A tryptophan in the company of several arginines marks this site on the head-tail adaptor protein from Nitrobacteraceae. The site spans strands and loops, and a 72-residue minibinder meets it with two helices. All structures and outcomes described here are computed, and none has been measured.

Target sequence: MIDPGRLNTRLTLETPVESGDGQGGVVRSFAPQNVVWAQLAPRAAREGVTADADGAVLRITITLRGGVALTRAHRLVDGARIYRIIAWRERDHGALIEIDAELHQSPSS

Starting binder: SYEKKEIKIIIKELKYILKQIEKIEDILWELIEKAKKEGNYKEEEYLEDIQQFFSDLYIDINRIINILKKLL

Co-folded model of the target and the binder:
């Protein structure tokens, strides 16, 4: 039995979208799809001495509740924090989804 | 052989309960955020504990649904 701990953080699951820029080009951005409850756990063993990449890339384990359909094109967002989904797996009979993610700063796009 | 119809009914009712829990959690989130902004730290703590109980219940119901699906 896996104890998920506290899922006390709300993240926005975003899906990629394209929109016109008014000049015949496209702007690739993300739109909110839904909000999910999550636990964010730093990869402490991996974040020791070598996890100091100036905060540009930080590995985080994100646990969600099951019933969320993820793809590699999705991302998770918490204000200015963007979590890129690297991989995921179902846990606990599919009641939980455990995500390997990277924290990135959001550029304006 | 037996009761796939009844298993599906149980799953449907459990999914309805999950939706109600999501609604409750949305309200709790708003209350938690208000308590934080107003500096009501004891109220915030109680509300966060309540939200955790509902989150645990949500996860348990999902476990039940997924096990029930194996009977289909």
């Amino acid at each position: 039995m896996i104890d998920p701990g506290r899922l006390n953080t709300r993240l926005t699951l975003e899906t990629p979208v394209e929109s016109g820029d008014g000049q015949g080009g496209v702007v690739r951005s993300f739109a909110p799809q839904n909000v999910v409850w999550a636990q964010l756990a730093p990869r402490a063993a991996r974040e020791g001495v070598t996890a100091d990449a100036d905060g540009a890339v930080l590995r985080i384990t994100i646990t969600l509740r099951g019933g969320v359909a993820l793809t590699r094109a999705h991302r998770l967002v918490d204000g200015a924090r963007i979590y890129r989904i690297i991989a995921w797996r179902e846990r606990d009979h599919g009641a939980l989804i455990e995500i390997d993610a990277e924290l990135h700063q959001s550029p304006s796009s | 052989s037996y009761e796939k119809k009844e298993i599906k009914i149980i799953i449907k009712e459990l999914k309805y309960i999950l939706k109600q829990i999501e609604k409750i959690e949305d309200i709790l989130w708003e209350l938690i955020e208000k308590a934080k902004k107003e500096g009501n730290y004891k109220e915030e703590e109680y509300l966060e504990d309540i939200q955790q109980f509902f989150s645990d219940l949500y996860i348990d119901i999902n476990r039940i649904i997924n096990i029930l699906k194996k009977l289909l």

On the binder's first helix, E25 and W29 lie against the tryptophan, target W37, while E25 and D26 form salt bridges with target R65 and R10, respectively. The second helix reaches from target R6, past R65, to the loop carrying D92, H93 and G94. Each trial alters the best design so far, called the parent, and is compared with it.

What does I59Q, in the second helix, do to the design? It ranks lower, and the starting design remains the parent. Binder I59 rests against target R65 and L96, where a branched hydrocarbon suits both the leucine and the arginine's aliphatic stem. Glutamine brings a polar amide that probably fits this surface less well, although the variant has no reliable pose to confirm it.

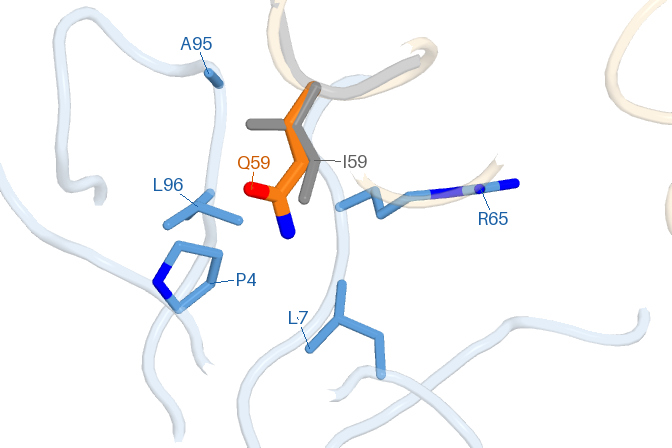
I59Q is laid onto the parent's pose near target R65 and L96, with the old side chain gray, the new one orange and the target's residues blue. Only one of the repeated predictions is pictured each time, with dashes for its possible hydrogen bonds; the text counts only contacts that most of the models share.

How does N66V fare, farther along that helix? It ranks about level with the parent and is not kept. Binder N66 touches target H93 and hydrogen-bonds to the backbone of H93 and G94. A valine side chain cannot make those bonds, so they may add little, but its own placement is too uncertain to show whether anything compensates.

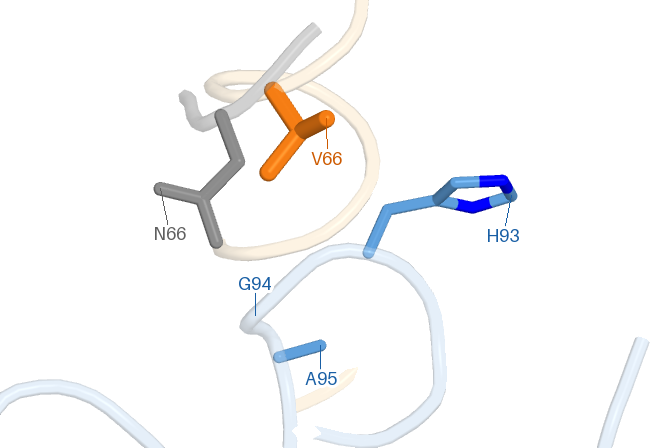
N66V is shown beside target H93, G94 and A95.

What happens when E22F, E25G and R63K are made together? The variant comes out behind in the prediction and is dropped. Binder E22 only grazes target R65, but E25 pairs with that arginine and hydrogen-bonds to target W37, and binder R63 engages target D92 and the backbone of I2. Glycine removes a side chain and can loosen a helix, while lysine keeps arginine's charge with fewer hydrogen-bonding options. With no dependable pose, the loss cannot be assigned to one substitution.

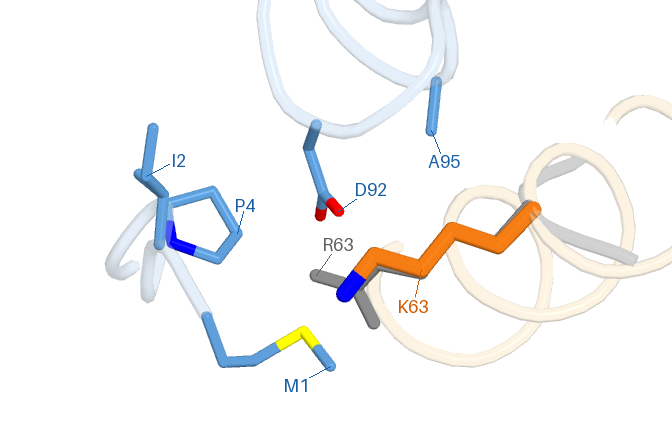
R63K is overlaid on the parent's pose, near target I2, P4 and D92.

Where does the pair Q51A and Y58E land? It ranks below the parent, which stays. Binder Q51 lies against target W37, and Y58 against target R65. Alanine offers less surface, and glutamate trades a broad ring for a charge. An acid near an arginine looks attractive, but no trustworthy pose emerges to support a salt bridge, and lost packing at either position could explain the result.

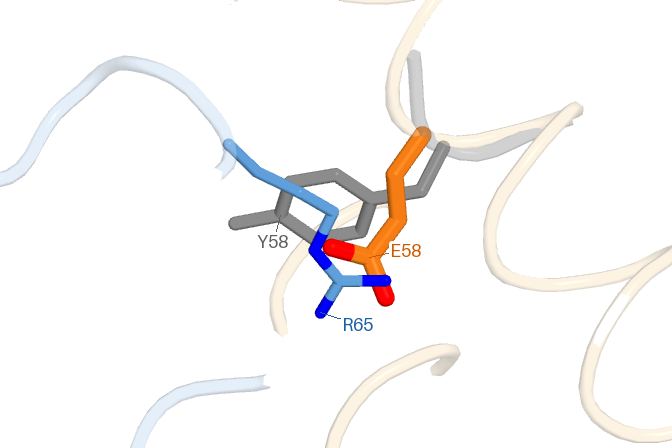
Y58E is shown with target R65.

Does S55A change the ranking? The design ranks lower, so serine stays. Binder S55 only brushes target L7 and R65, and the alanine variant cannot be placed with confidence, so the contacts explain little. Since the substitution removes just a hydroxyl, a polar group may be useful beside that arginine.

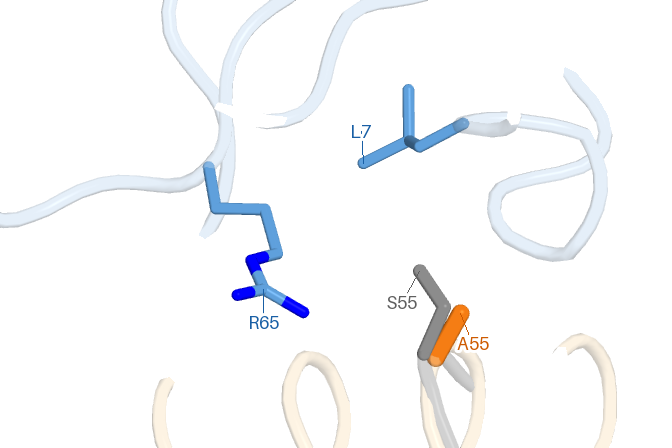
S55A appears alongside target L7 and R65.

What comes of combining Q51R with I67L? This design comes out ahead in the prediction and becomes the parent. Binder R51 keeps the contact with target W37 and adds a hydrogen bond to the backbone of L7, despite approaching the like charge of target R65. Binder L67 lightly touches target H93, where isoleucine had no steady contact, and binder N66 gains packing against target G94. The new backbone bond is a plausible source of the gain, though this trial does not separate the substitutions.

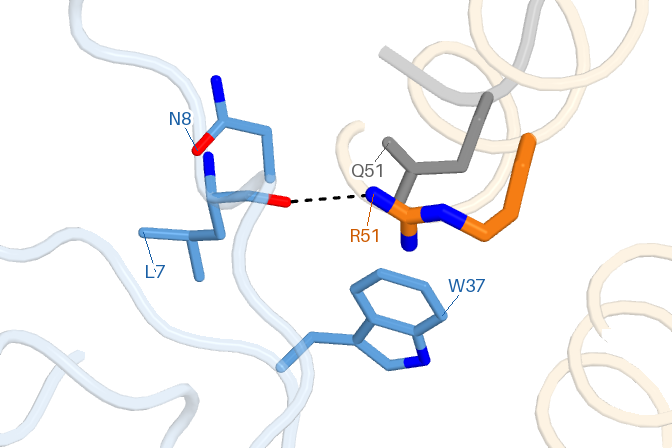
Q51R is shown among target L7, N8 and W37.

How does the new parent respond to S55L? The variant ranks far lower and is discarded. In this parent, binder S55 hydrogen-bonds to target R65. Leucine cannot do so, and its bulk may crowd target L7 and R65. No firm pose is available, but alanine and leucine both fit the inference that this position favors a hydrogen-bonding side chain.

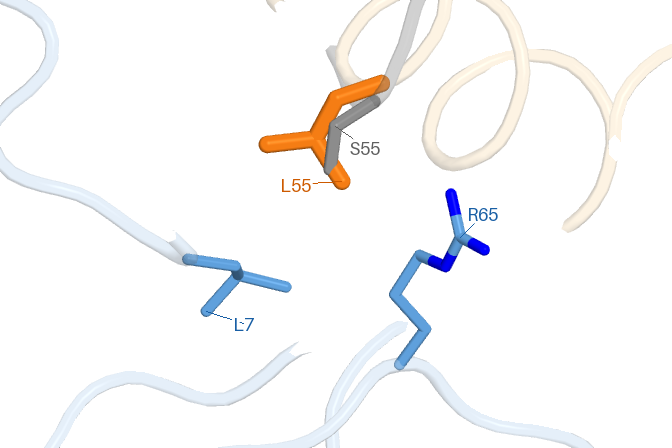
S55L is drawn next to target L7 and R65.

What is the effect of D56G, Y58Q and I59T, all in the second helix? They come out far behind in the prediction, and none is kept. Binder D56 has no steady partner, but Y58 and I59 both lean on target R65, with I59 also reaching target L96. Smaller, more polar replacements probably erode that packing, and glycine may destabilize the helix. The variant's pose is unresolved, and these causes cannot be separated.

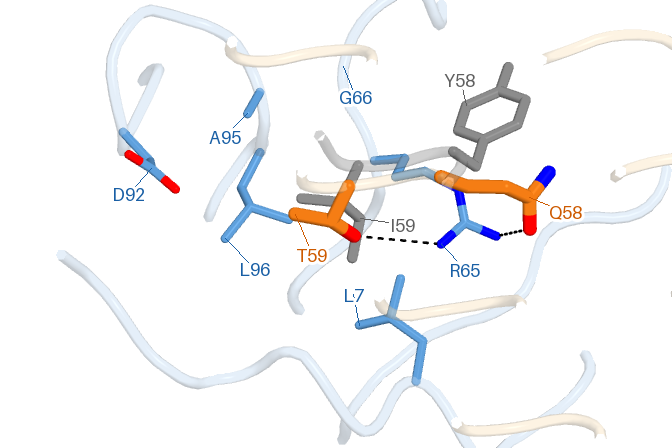
I59T and Y58Q are shown with target residues including R65, A95 and L96.

What about two aromatic substitutions, R51Y and R63F? Together they rank far lower, leaving the parent in place. Tyrosine replaces the arginine that bonds to the backbone of target L7. Phenylalanine cannot reproduce the salt bridge from binder R63 to target D92, whatever packing it might retain on H93 and A95. Either loss could matter, and the prediction offers no settled arrangement for the rings.

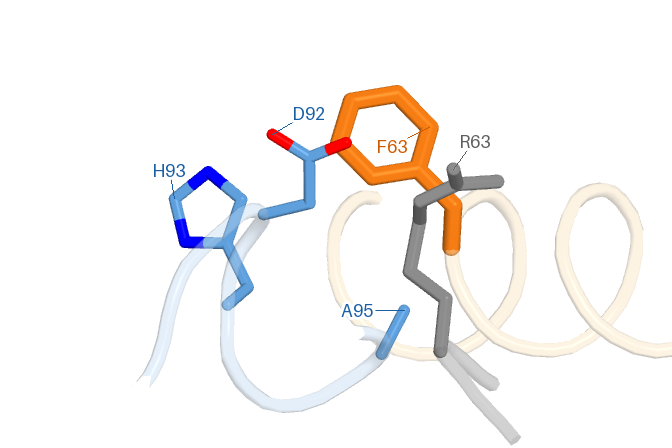
R63F is drawn near target D92, H93 and A95.

How does N62L compare with the parent? It ranks higher and is carried forward. Binder N62 lies against target G66 and A95 and hydrogen-bonds to the G66 backbone. Leucine gives up that bond, keeps both neighbors and also reaches target R65, suggesting that nonpolar packing serves this patch better than an amide does. Elsewhere, binder Q52 gains a bond to the backbone of target L7, while binder N66 loses its packing on target G94.

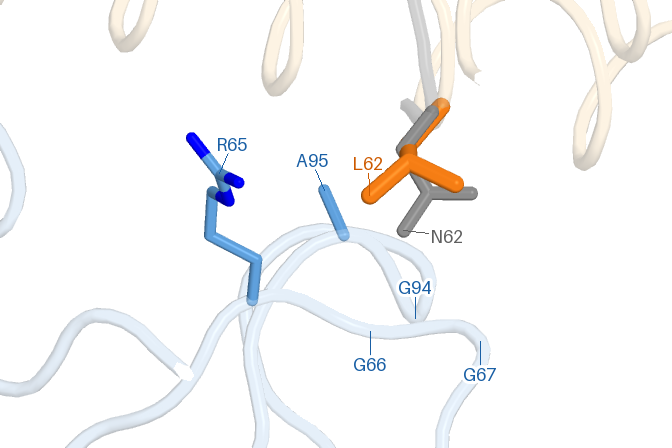
N62L is shown with target R65, G66 and A95.

What does R51V do on its own? It comes out behind in the prediction, so arginine stays. Valine makes no steady contact, losing both target W37 and the backbone bond to L7. Binder W29 also slips off target R10, and binder S55 and L62 lose their interactions with target R65, although binder L67 settles against target H93. A short side chain apparently cannot span the gap at position 51.

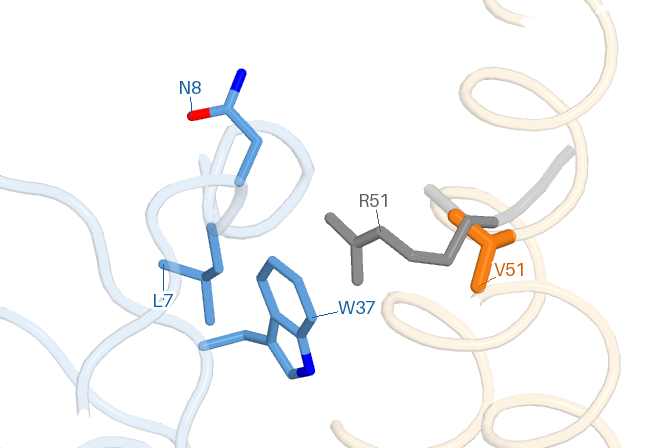
R51V appears with target L7, N8 and W37.

Do D49Y and D56K, which replace two acids, shift the ranking? It is essentially unchanged, and the parent is retained. Binder D49 scarcely meets target R6, and tyrosine finds no lasting partner, while K56 makes a new contact with target P4. Binder R51 gains contacts with target G5 and N8 and moves clear of R65, but binder Q52 trades target R6 and L7 for G5. These gains and losses may cancel.

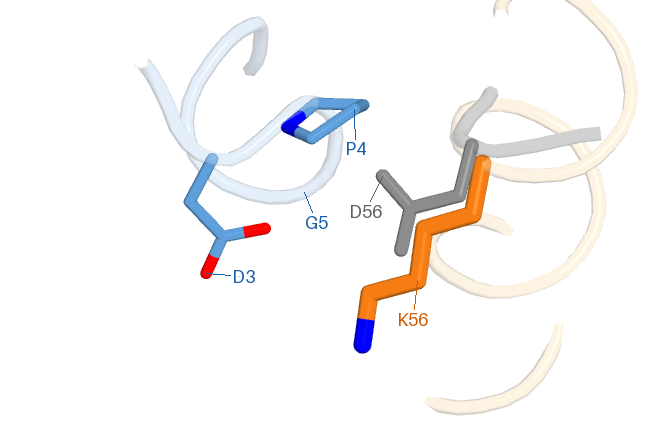
D56K is shown beside target D3, P4 and G5.

What follows from pairing W29D with D49A? The design falls far behind in the prediction and is set aside. Binder W29, on the first helix, spreads its ring against target R10 and W37, a surface that a small aspartate cannot cover even with a charge complementary to the arginine. D49 is marginal and was replaced without net cost in the previous trial, so losing tryptophan is the likelier cause, though neither a single substitution nor a reliable pose establishes this.

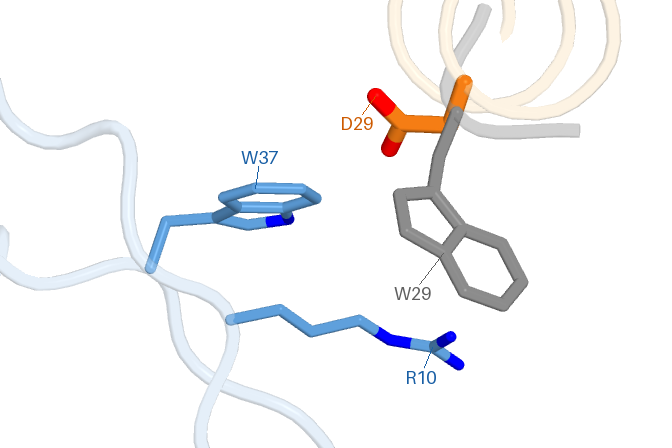
W29D is drawn with target R10 and W37.

Where does R51M place the design? It ranks far lower, and R51 is kept. Methionine still lies against target W37 but lacks the bond to the L7 backbone. Binder Q52 and S55 also lose their hydrogen bonds to target L7 and R65, while new packing appears at target G5 and H93. Taken with valine, this suggests that position 51 needs a polar tip as well as reach. The contacts do not explain why methionine fares worse than valine.

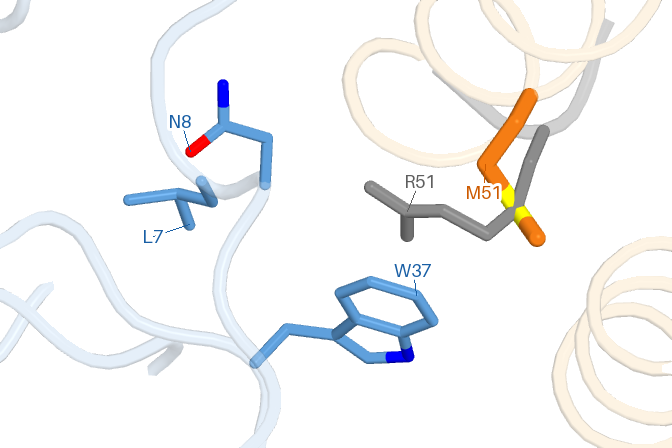
R51M is shown near target L7, N8 and W37.

How does R63Y turn out? It comes out about even with the parent and is not adopted. The salt bridge to target D92 disappears, but tyrosine lies against target D92, H93 and A95 and hydrogen-bonds to H93. The charge pair therefore seems replaceable when other contacts with this loop make up for it.

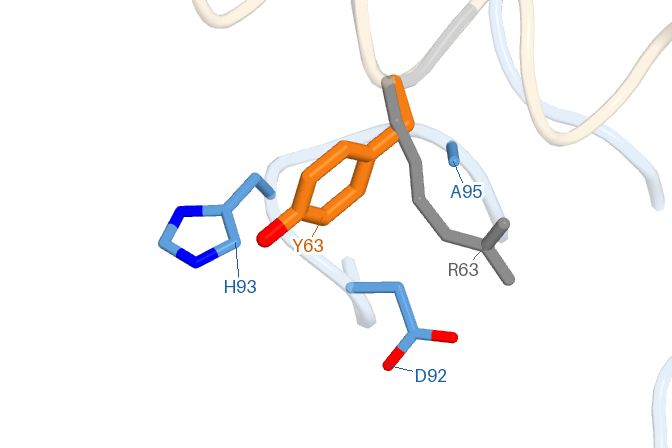
R63Y appears beside target D92, H93 and A95.

What do I50K, Q52H and S55N do in combination? The design ranks higher, and all three are kept. Binder position 50 has no steady target contact before or after. H52 stays against target R6 but lacks glutamine's bond to the L7 backbone. N55 preserves the hydrogen bond to target R65 and adds packing on L7, fitting the earlier preference for a polar group. Binder R51 no longer sits close to the charge of target R65, and binder L62 loses contact with that residue. Asparagine is a plausible contributor, but its share is not isolated.

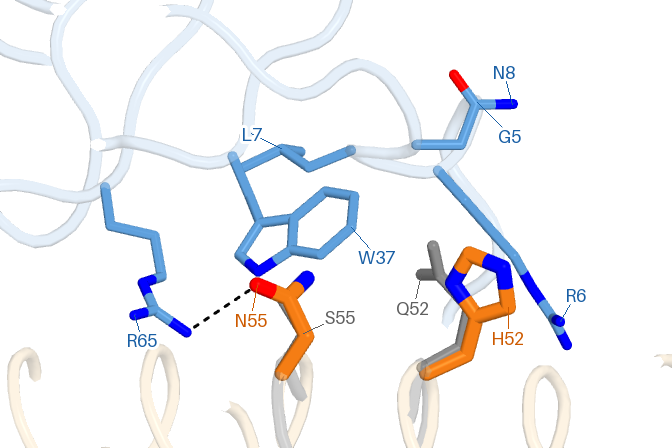
Q52H and S55N are shown with target residues including R6, L7, W37 and R65.

This last design is the best overall. It carries I50K, Q51R, Q52H, S55N, N62L and I67L, ranks far higher than the start, and has a confidently predicted interface.

Final binder: SYEKKEIKIIIKELKYILKQIEKIEDILWELIEKAKKEGNYKEEEYLEDKRHFFNDLYIDILRIINLLKKLL

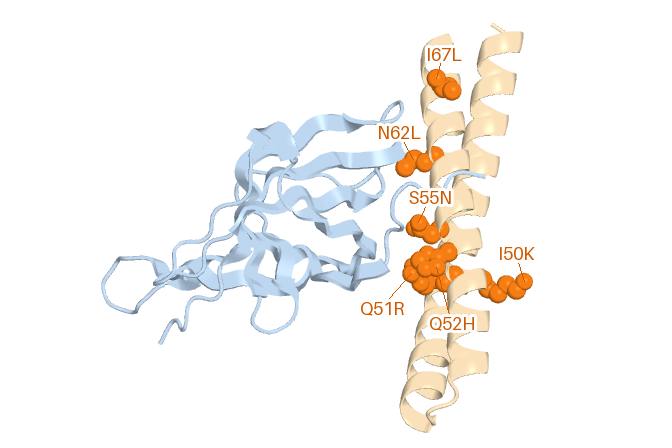
The final complex is shown with the target pale blue, the binder pale orange and the side chains that differ from the start as orange spheres.

The predictions favor a binder that meets target W37 from both helices, with a broad aromatic residue at position 29 and, at 51, an arginine that also reaches the target's L7 backbone. Around target R65, they favor a compact hydrogen-bonding side chain at binder position 55, serine or asparagine, and hydrophobic packing from I59, with L62 covering target G66 and A95 nearby. Binder E25 and Y58 also engage R65, and H52 meets target R6, though these positions, like 29, were changed only in combination.

There appears to be more freedom at the target's D92 to G94 loop, where arginine or tyrosine at binder position 63, and asparagine or valine at 66, rank alike. The predictions argue against nonpolar side chains at 51 and 55, polar ones at 59 and, less certainly, exchanging the rings at 29 and 58 for acids simply because the target offers arginines.